# Substitutions in an antibody Fv against a Campylobacter MIP18 family-like protein

The starting design was an antibody Fv, modelled with both chains gathered around a target loop and its light chain extending onto a helix. The target was a MIP18 family-like domain-containing protein from Campylobacter. All structures and binding effects described here were computed, not measured.

Target sequence: MIDKIYNELSKVVDPEIGFDIVSLGLIYDVKMQGDKAIVTMTFSTKSCPLHELILEWVQNAVQNVAKECEINLVWEPAWDISMAKEEVRNQLR

Starting design: VH: EVQLVQSGAEVKKPGSSVKVSCKASGGSINNFAISWVRQAPGQGLEWMGVIIPFYDRTDYAQKFQGRVTITADESTSTAYMELSSLRSEDTAVYYCARGKNGASLISFDYWGQGTLVTVSS VL: NFMLTQPHSVSESPGKTVTISCTRSSGSITSAYVQWYQQRPGSAPTTVIYRNSNRPSGVPDRFSGSIDSSSNSASLTISGLKTEDEADYYCQSFDLRKFIYVFGGGTKLTVL

Binder residues carry the prefix H: (heavy chain) or L: (light chain), and target residues carry none. Numbering is sequential along each chain and follows no antibody scheme.

CDR-H3 lay along the target loop, with H:Ala103, H:Ser104 and H:Leu105 hydrogen bonding to its backbone at Pro15, Glu16 and Gly18. Glu16 was surrounded by H:Ile106, L:Tyr33 and L:Arg51. CDR-L3 met Pro15 and the helical residues Leu50, Leu53, Glu56 and Trp57, while H:Tyr55 rested against Lys11, Val12 and Val13.

## 1. L:Tyr33Met

When L:Tyr33Met was introduced into the starting design, predicted binding was greatly weakened. The CDR-L1 tyrosine had hydrogen bonded to Glu16 and lain against both Glu16 and Pro49, whereas the variant could not be placed reliably. Methionine lacks the hydroxyl and the flat ring, either of which may have mattered. The starting design remained the parent, meaning the best design so far.

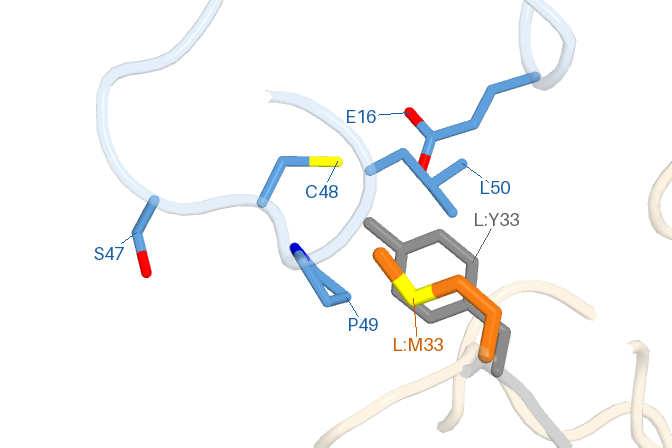
L:Tyr33Met near Glu16 and Pro49, with the old side chain gray, the new one orange and target residues blue. In every panel, a dashed line is a polar contact in that particular model; only those that persist from model to model count as bonds in the text.

## 2. H:Phe54Gln and H:Asn101Ser

With H:Phe54Gln and H:Asn101Ser engineered in, the Fv was predicted to be a tighter partner, and it became the parent. H:Phe54 had only grazed Ser10 and Asp20, and glutamine made no lasting contact. H:Asn101 had leaned on Leu92, whereas serine hydrogen bonded to the Ile17 backbone. H:Tyr55 also lost its bond to the Val13 backbone and settled against Asp20, bonding to its side chain and backbone. These new bonds to the loop plausibly helped, although neither substitution was isolated.

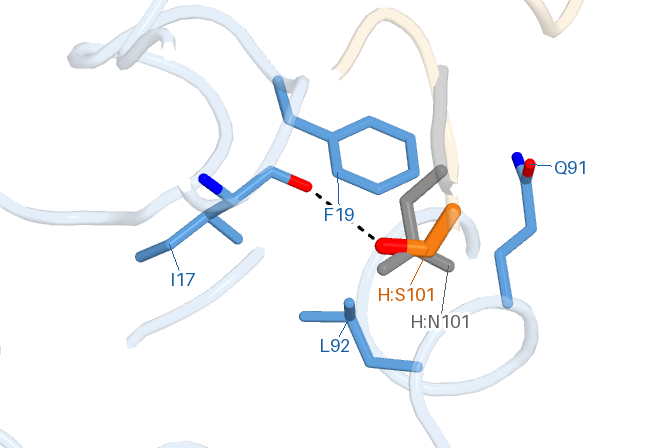
H:Asn101Ser with target residues Ile17, Phe19, Gln91 and Leu92.

## 3. H:Ser104Thr and L:Arg97Tyr

Once H:Ser104Thr and L:Arg97Tyr were in the sequence, computed affinity was far lower, and both were discarded. No dependable binding mode emerged. The serine had bonded to the backbone of Pro15 and Glu16, while the arginine had lain on Leu53 and formed a salt bridge with Glu56. Tyrosine cannot supply that charge, and threonine's branch may have crowded the loop.

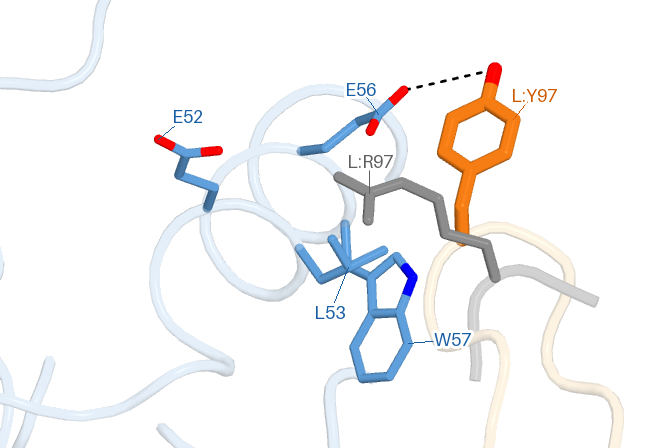
L:Arg97Tyr with target residues Leu53, Glu56 and Trp57.

## 4. H:Tyr55Lys, H:Ala103Val and L:Arg51Tyr

For H:Tyr55Lys, H:Ala103Val and L:Arg51Tyr together, modelled binding deteriorated sharply, and the parent stood. The variant's position on the target was uncertain. It had lost the tyrosine that engaged Val13 and Asp20, gained bulk where alanine met Gly18, and given up the charge that paired with Glu16. Any of these could have been responsible.

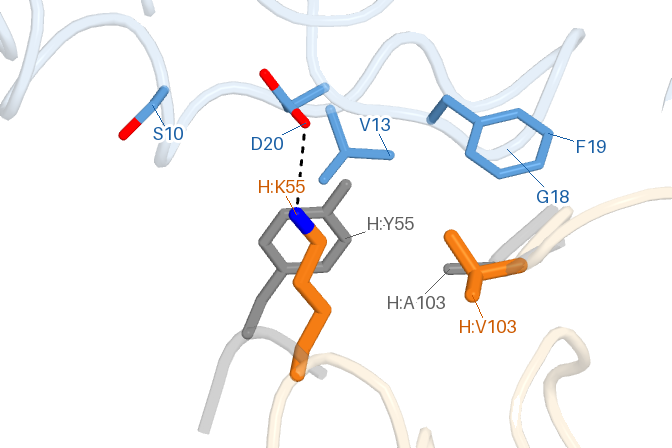
H:Tyr55Lys and H:Ala103Val with target residues Val13, Gly18 and Asp20.

## 5. H:Ile106Gly

The H:Ile106Gly variant was predicted to be a far worse binder than the parent and was dropped. Isoleucine had pressed against Glu16, and without it no convincing complex was obtained. Glycine removes that nonpolar surface and frees the backbone, so it may also have loosened CDR-H3.

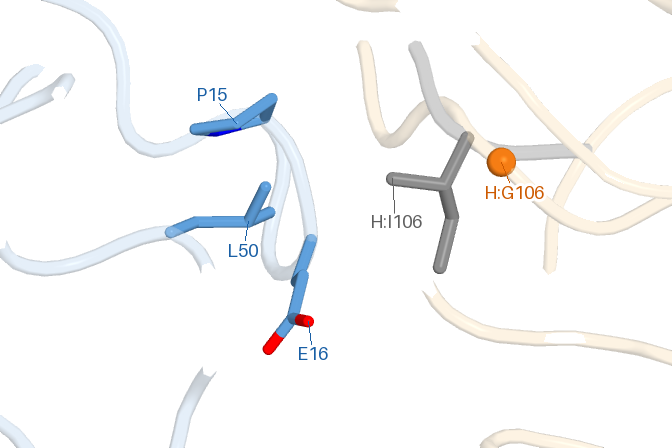
H:Ile106Gly with target residues Pro15, Glu16 and Leu50.

## 6. H:Ala103Ser, H:Leu105Tyr and L:Ser31Glu

When H:Ala103Ser, H:Leu105Tyr and L:Ser31Glu were introduced, predicted binding was severely weakened, and none was kept. H:Ala103 and H:Leu105 had fitted against Gly18 and Pro15 respectively, each with a hydrogen bond between backbones, while L:Ser31 had brushed Pro49 and Leu50. The new contacts could not be assigned. Larger side chains may have disturbed the backbone pairing, or glutamate may have suited its nonpolar neighbours poorly.

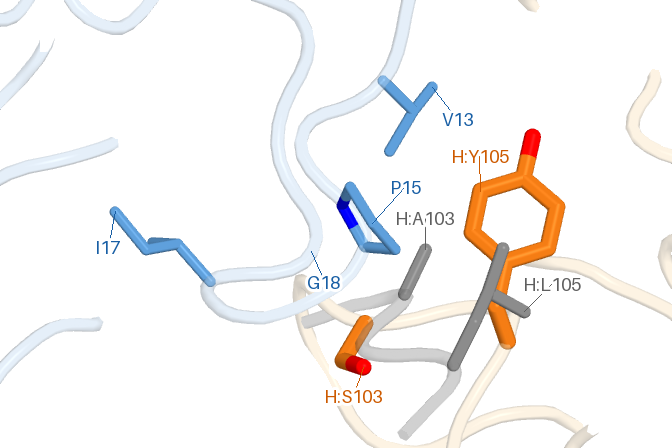
H:Leu105Tyr and H:Ala103Ser with target residues Pro15 and Gly18.

## 7. H:Gln54Lys

Engineering in H:Gln54Lys gave a tighter predicted partner, which became the parent. This CDR-H2 position went from no persistent contact to a glancing one with Phe19, too little to explain the gain. Longer-range attraction between lysine and the acidic target is one possibility.

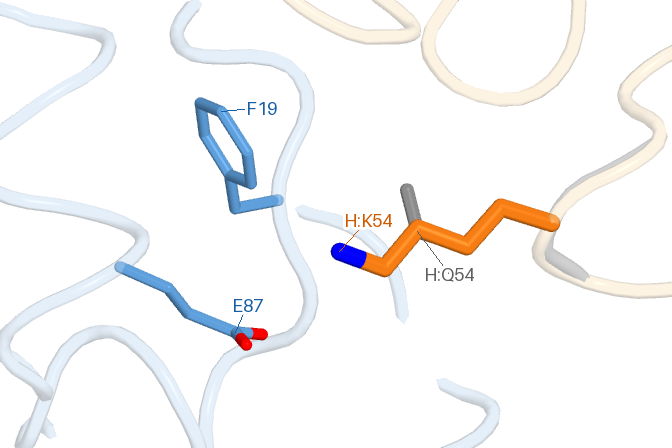
H:Gln54Lys with target residues Phe19 and Glu87.

## 8. L:Tyr33Arg and L:Arg51Lys

Once L:Tyr33Arg and L:Arg51Lys were present, expected affinity was much lower, and the parent was retained. Both original residues had held Glu16, and the variant had no well-defined placement. Lysine preserves the charge at L:51, so suspicion fell mainly on the loss of the tyrosine, as in step 1.

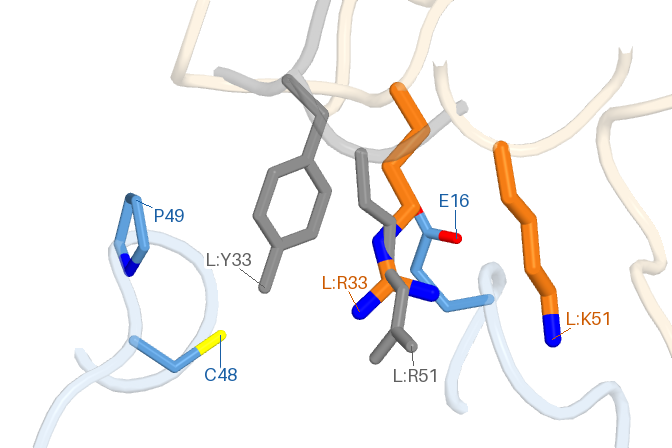
L:Tyr33Arg and L:Arg51Lys with target residues Glu16, Cys48 and Pro49.

## 9. H:Thr58Ile, H:Asp109Ser and L:Arg51Lys

For H:Thr58Ile, H:Asp109Ser and L:Arg51Lys, modelled binding improved, and all three were carried forward. Lysine kept arginine's packing and salt bridge with Glu16, supporting the reading of step 8. Neither heavy-chain position touched the target consistently, before or after, so the contacts left the gain unexplained and no single substitution could be credited.

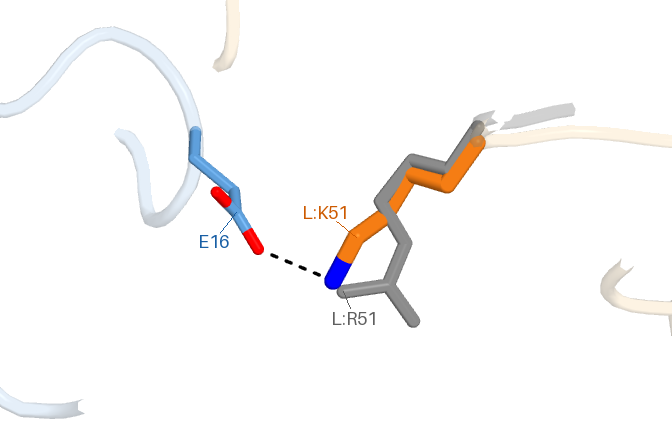
L:Arg51Lys with target residue Glu16.

## 10. H:Tyr55Asn and L:Arg97His

The variant with H:Tyr55Asn and L:Arg97His was computed to be a worse binder than the parent and was set aside. Asparagine bonded to the Lys11 backbone but gave up tyrosine's hold on Val13 and Asp20. Histidine stayed on Leu53 but replaced the Glu56 salt bridge with a hydrogen bond. H:Ala103 also lost its packing against Gly18. A new contact between L:Leu96 and Leu53 apparently did not compensate.

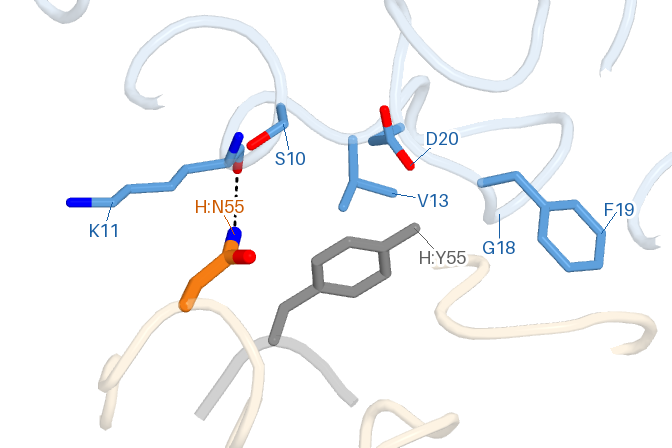
H:Tyr55Asn with target residues Lys11, Val13 and Asp20.

## 11. H:Asn31Gln

When H:Asn31Gln was introduced, predicted binding was essentially unchanged, and the parent stayed. Both amides merely skimmed Gln91, so the extra methylene in CDR-H1 seemed to add nothing.

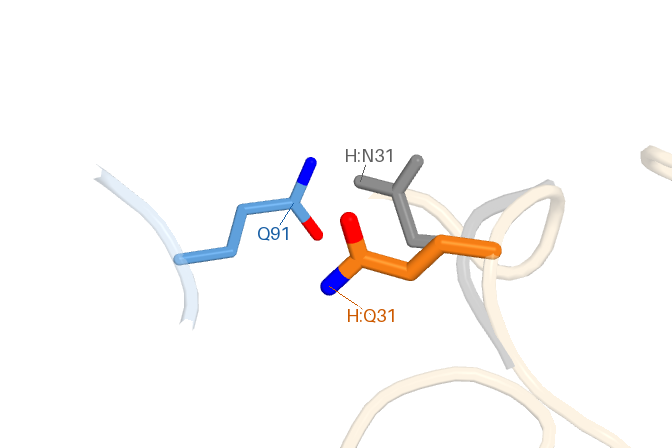
H:Asn31Gln with target residue Gln91.

## 12. H:Gly102Trp and L:Lys51Arg

With H:Gly102Trp and L:Lys51Arg built in, the Fv was modelled as a far looser partner and was rejected. Glycine had scarcely reached Gly18 and Phe19, whereas tryptophan lay against Phe19 and Gln91. The restored arginine kept the Glu16 salt bridge and had served in earlier parents, making tryptophan the likelier cause despite its added contacts.

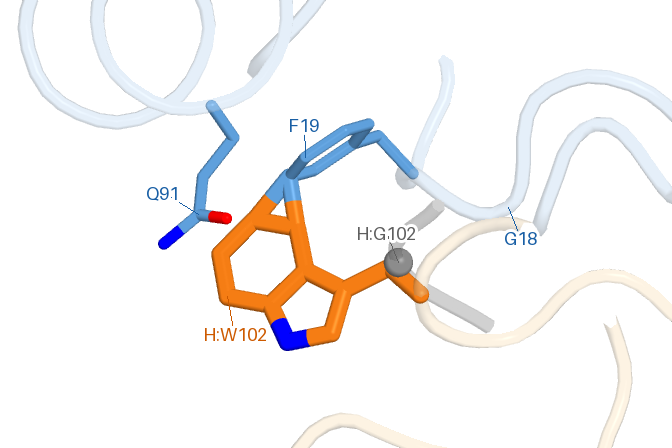
H:Gly102Trp with target residues Gly18, Phe19 and Gln91.

## 13. H:Ser104Asn and L:Phe99Ile

Once H:Ser104Asn and L:Phe99Ile were in the sequence, computed affinity was about the same, and neither was adopted. Asparagine kept the bond to the Glu16 backbone but lost that to Pro15, perhaps offset by a new hydrogen bond from H:Asn31 to Gln91. L:Phe99, which began against Trp57, had no stable contact in this parent, and neither did isoleucine.

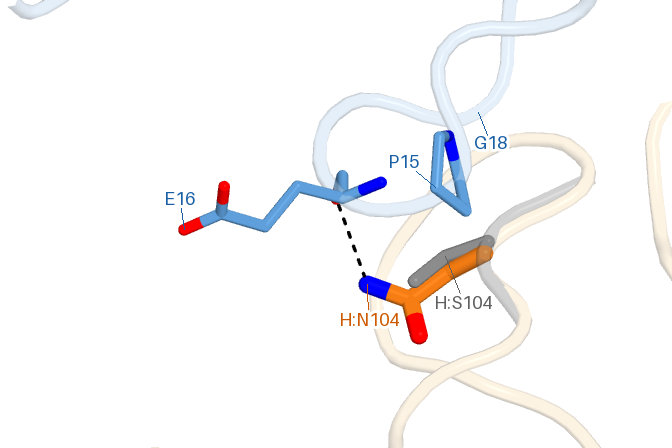
H:Ser104Asn with target residues Pro15, Glu16 and Gly18.

## 14. H:Asn31Arg and H:Ala103Ser

For H:Asn31Arg with H:Ala103Ser, predicted binding deteriorated greatly, and the pair was discarded. Arginine turned a marginal contact with Gln91 into packing and a hydrogen bond. Serine kept alanine's contacts with Gly18 and added another bond to its backbone. These gains did not explain the result, although H:Ala103 had also been replaced in steps 4 and 6.

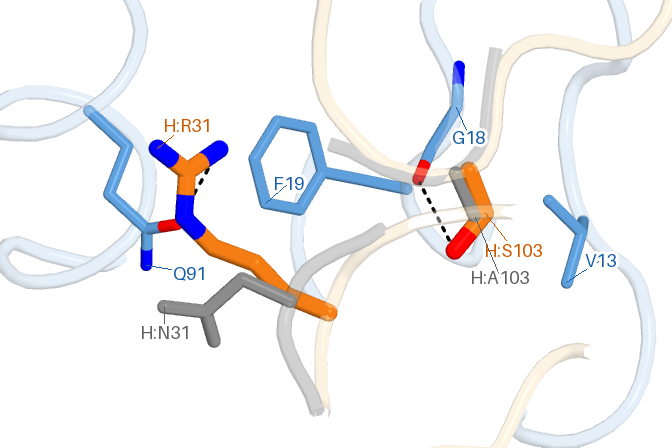
H:Ala103Ser and H:Asn31Arg with target residues Gly18, Phe19 and Gln91.

## 15. L:Ala32Ile

The L:Ala32Ile variant was predicted to bind far worse than the parent and was not kept. Both side chains made only slight contact with Pro49. However, neighbouring L:Tyr33 stopped packing against Glu16, while H:Ile106 gained contact with Pro15 and L:Leu96 with Leu53. The branched side chain may have acted indirectly by shifting the tyrosine.

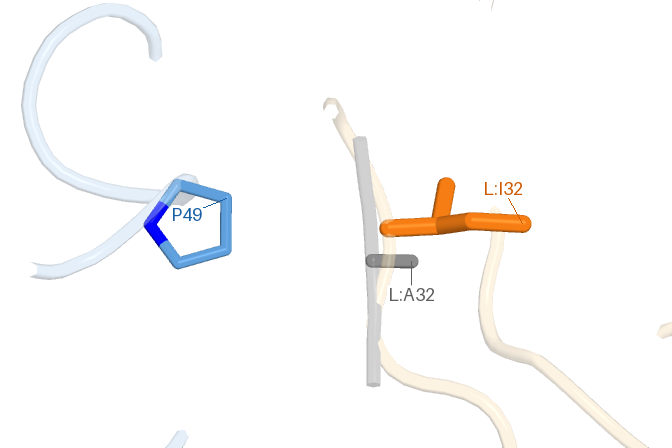
L:Ala32Ile with target residue Pro49.

## 16. H:Gly102Phe

Engineering in H:Gly102Phe gave a much looser predicted partner, leaving the parent in place. Where glycine had hardly met the target, phenylalanine lay against Gly18, Phe19, Gln91 and Leu92, and L:Leu96 gained contact with Leu53. As with tryptophan, more contact accompanied a poorer result, suggesting that CDR-H3 relied on glycine's small size or backbone freedom.

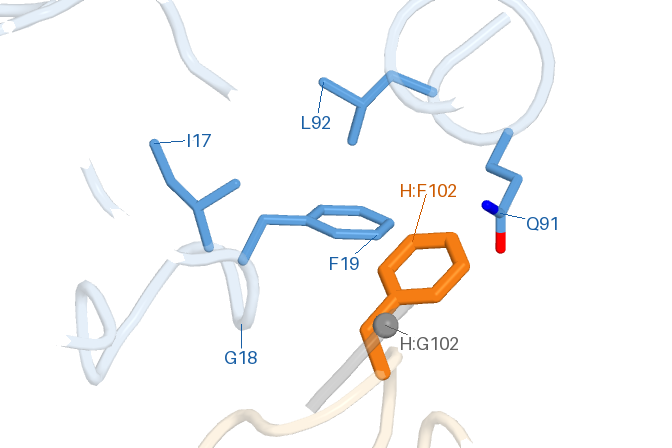
H:Gly102Phe with target residues Gly18, Phe19, Gln91 and Leu92.

## 17. H:Tyr55Phe, H:Ala103Thr and L:Arg97Asn

Once H:Tyr55Phe, H:Ala103Thr and L:Arg97Asn were present, expected affinity was far lower, and none was retained. Phenylalanine stayed on Val13 but, lacking the hydroxyl, no longer engaged Asp20. Threonine kept the backbone pairing with Gly18 and added a hydrogen bond, but lost alanine's packing. Asparagine hardly reached Leu53 or Glu56 and made no salt bridge. The three effects could not be separated.

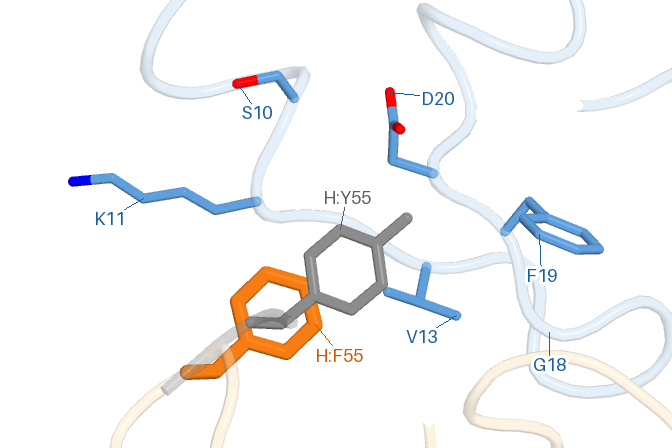
H:Tyr55Phe with target residues Val13 and Asp20.

## The resulting design and the target's preferences

The best design came from step 9 and was predicted to bind far better than the start, with a confidently modelled interface. It carried H:Phe54Lys, H:Thr58Ile, H:Asn101Ser, H:Asp109Ser and L:Arg51Lys.

Final design: VH: EVQLVQSGAEVKKPGSSVKVSCKASGGSINNFAISWVRQAPGQGLEWMGVIIPKYDRIDYAQKFQGRVTITADESTSTAYMELSSLRSEDTAVYYCARGKSGASLISFSYWGQGTLVTVSS VL: NFMLTQPHSVSESPGKTVTISCTRSSGSITSAYVQWYQQRPGSAPTTVIYKNSNRPSGVPDRFSGSIDSSSNSASLTISGLKTEDEADYYCQSFDLRKFIYVFGGGTKLTVL

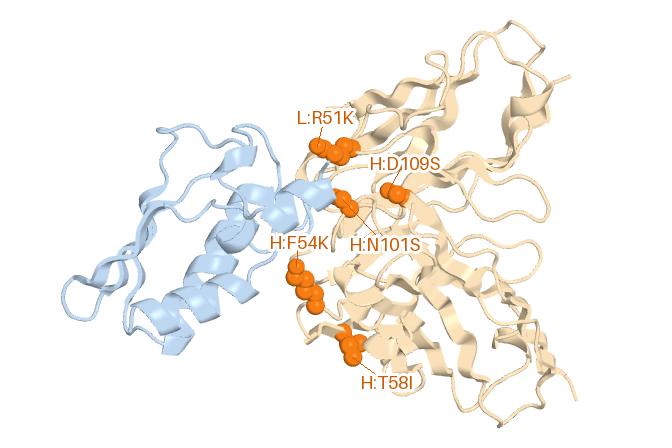
The final complex, with the target pale blue, the binder pale orange and side chains that differ from the start as orange spheres.

The predictions favoured a binder that followed the target backbone from Pro15 to Gly18, using small residues at H:101 to H:104 and leucine at H:105. They also favoured enclosing Glu16 with tyrosine at L:33, isoleucine at H:106 and a positive side chain at L:51. On one flank, H:Tyr55 offered a ring to Val13 and hydrogen bonds to Asp20, and lysine was preferred to glutamine at H:54. On the other, L:Phe94 and L:Leu96 covered Leu50, Pro15 and Trp57, while L:Arg97 lay across Leu53 to pair with Glu56.

The clearest changes to avoid were aromatic bulk at H:102, isoleucine at L:32 and removal of L:Tyr33 or H:Ile106. Every variant replacing H:Tyr55, H:Ala103 or L:Arg97 also fared worse, although always alongside other substitutions. Overall, the predictions favoured preserving the close fit to the loop over adding contacts at its edge.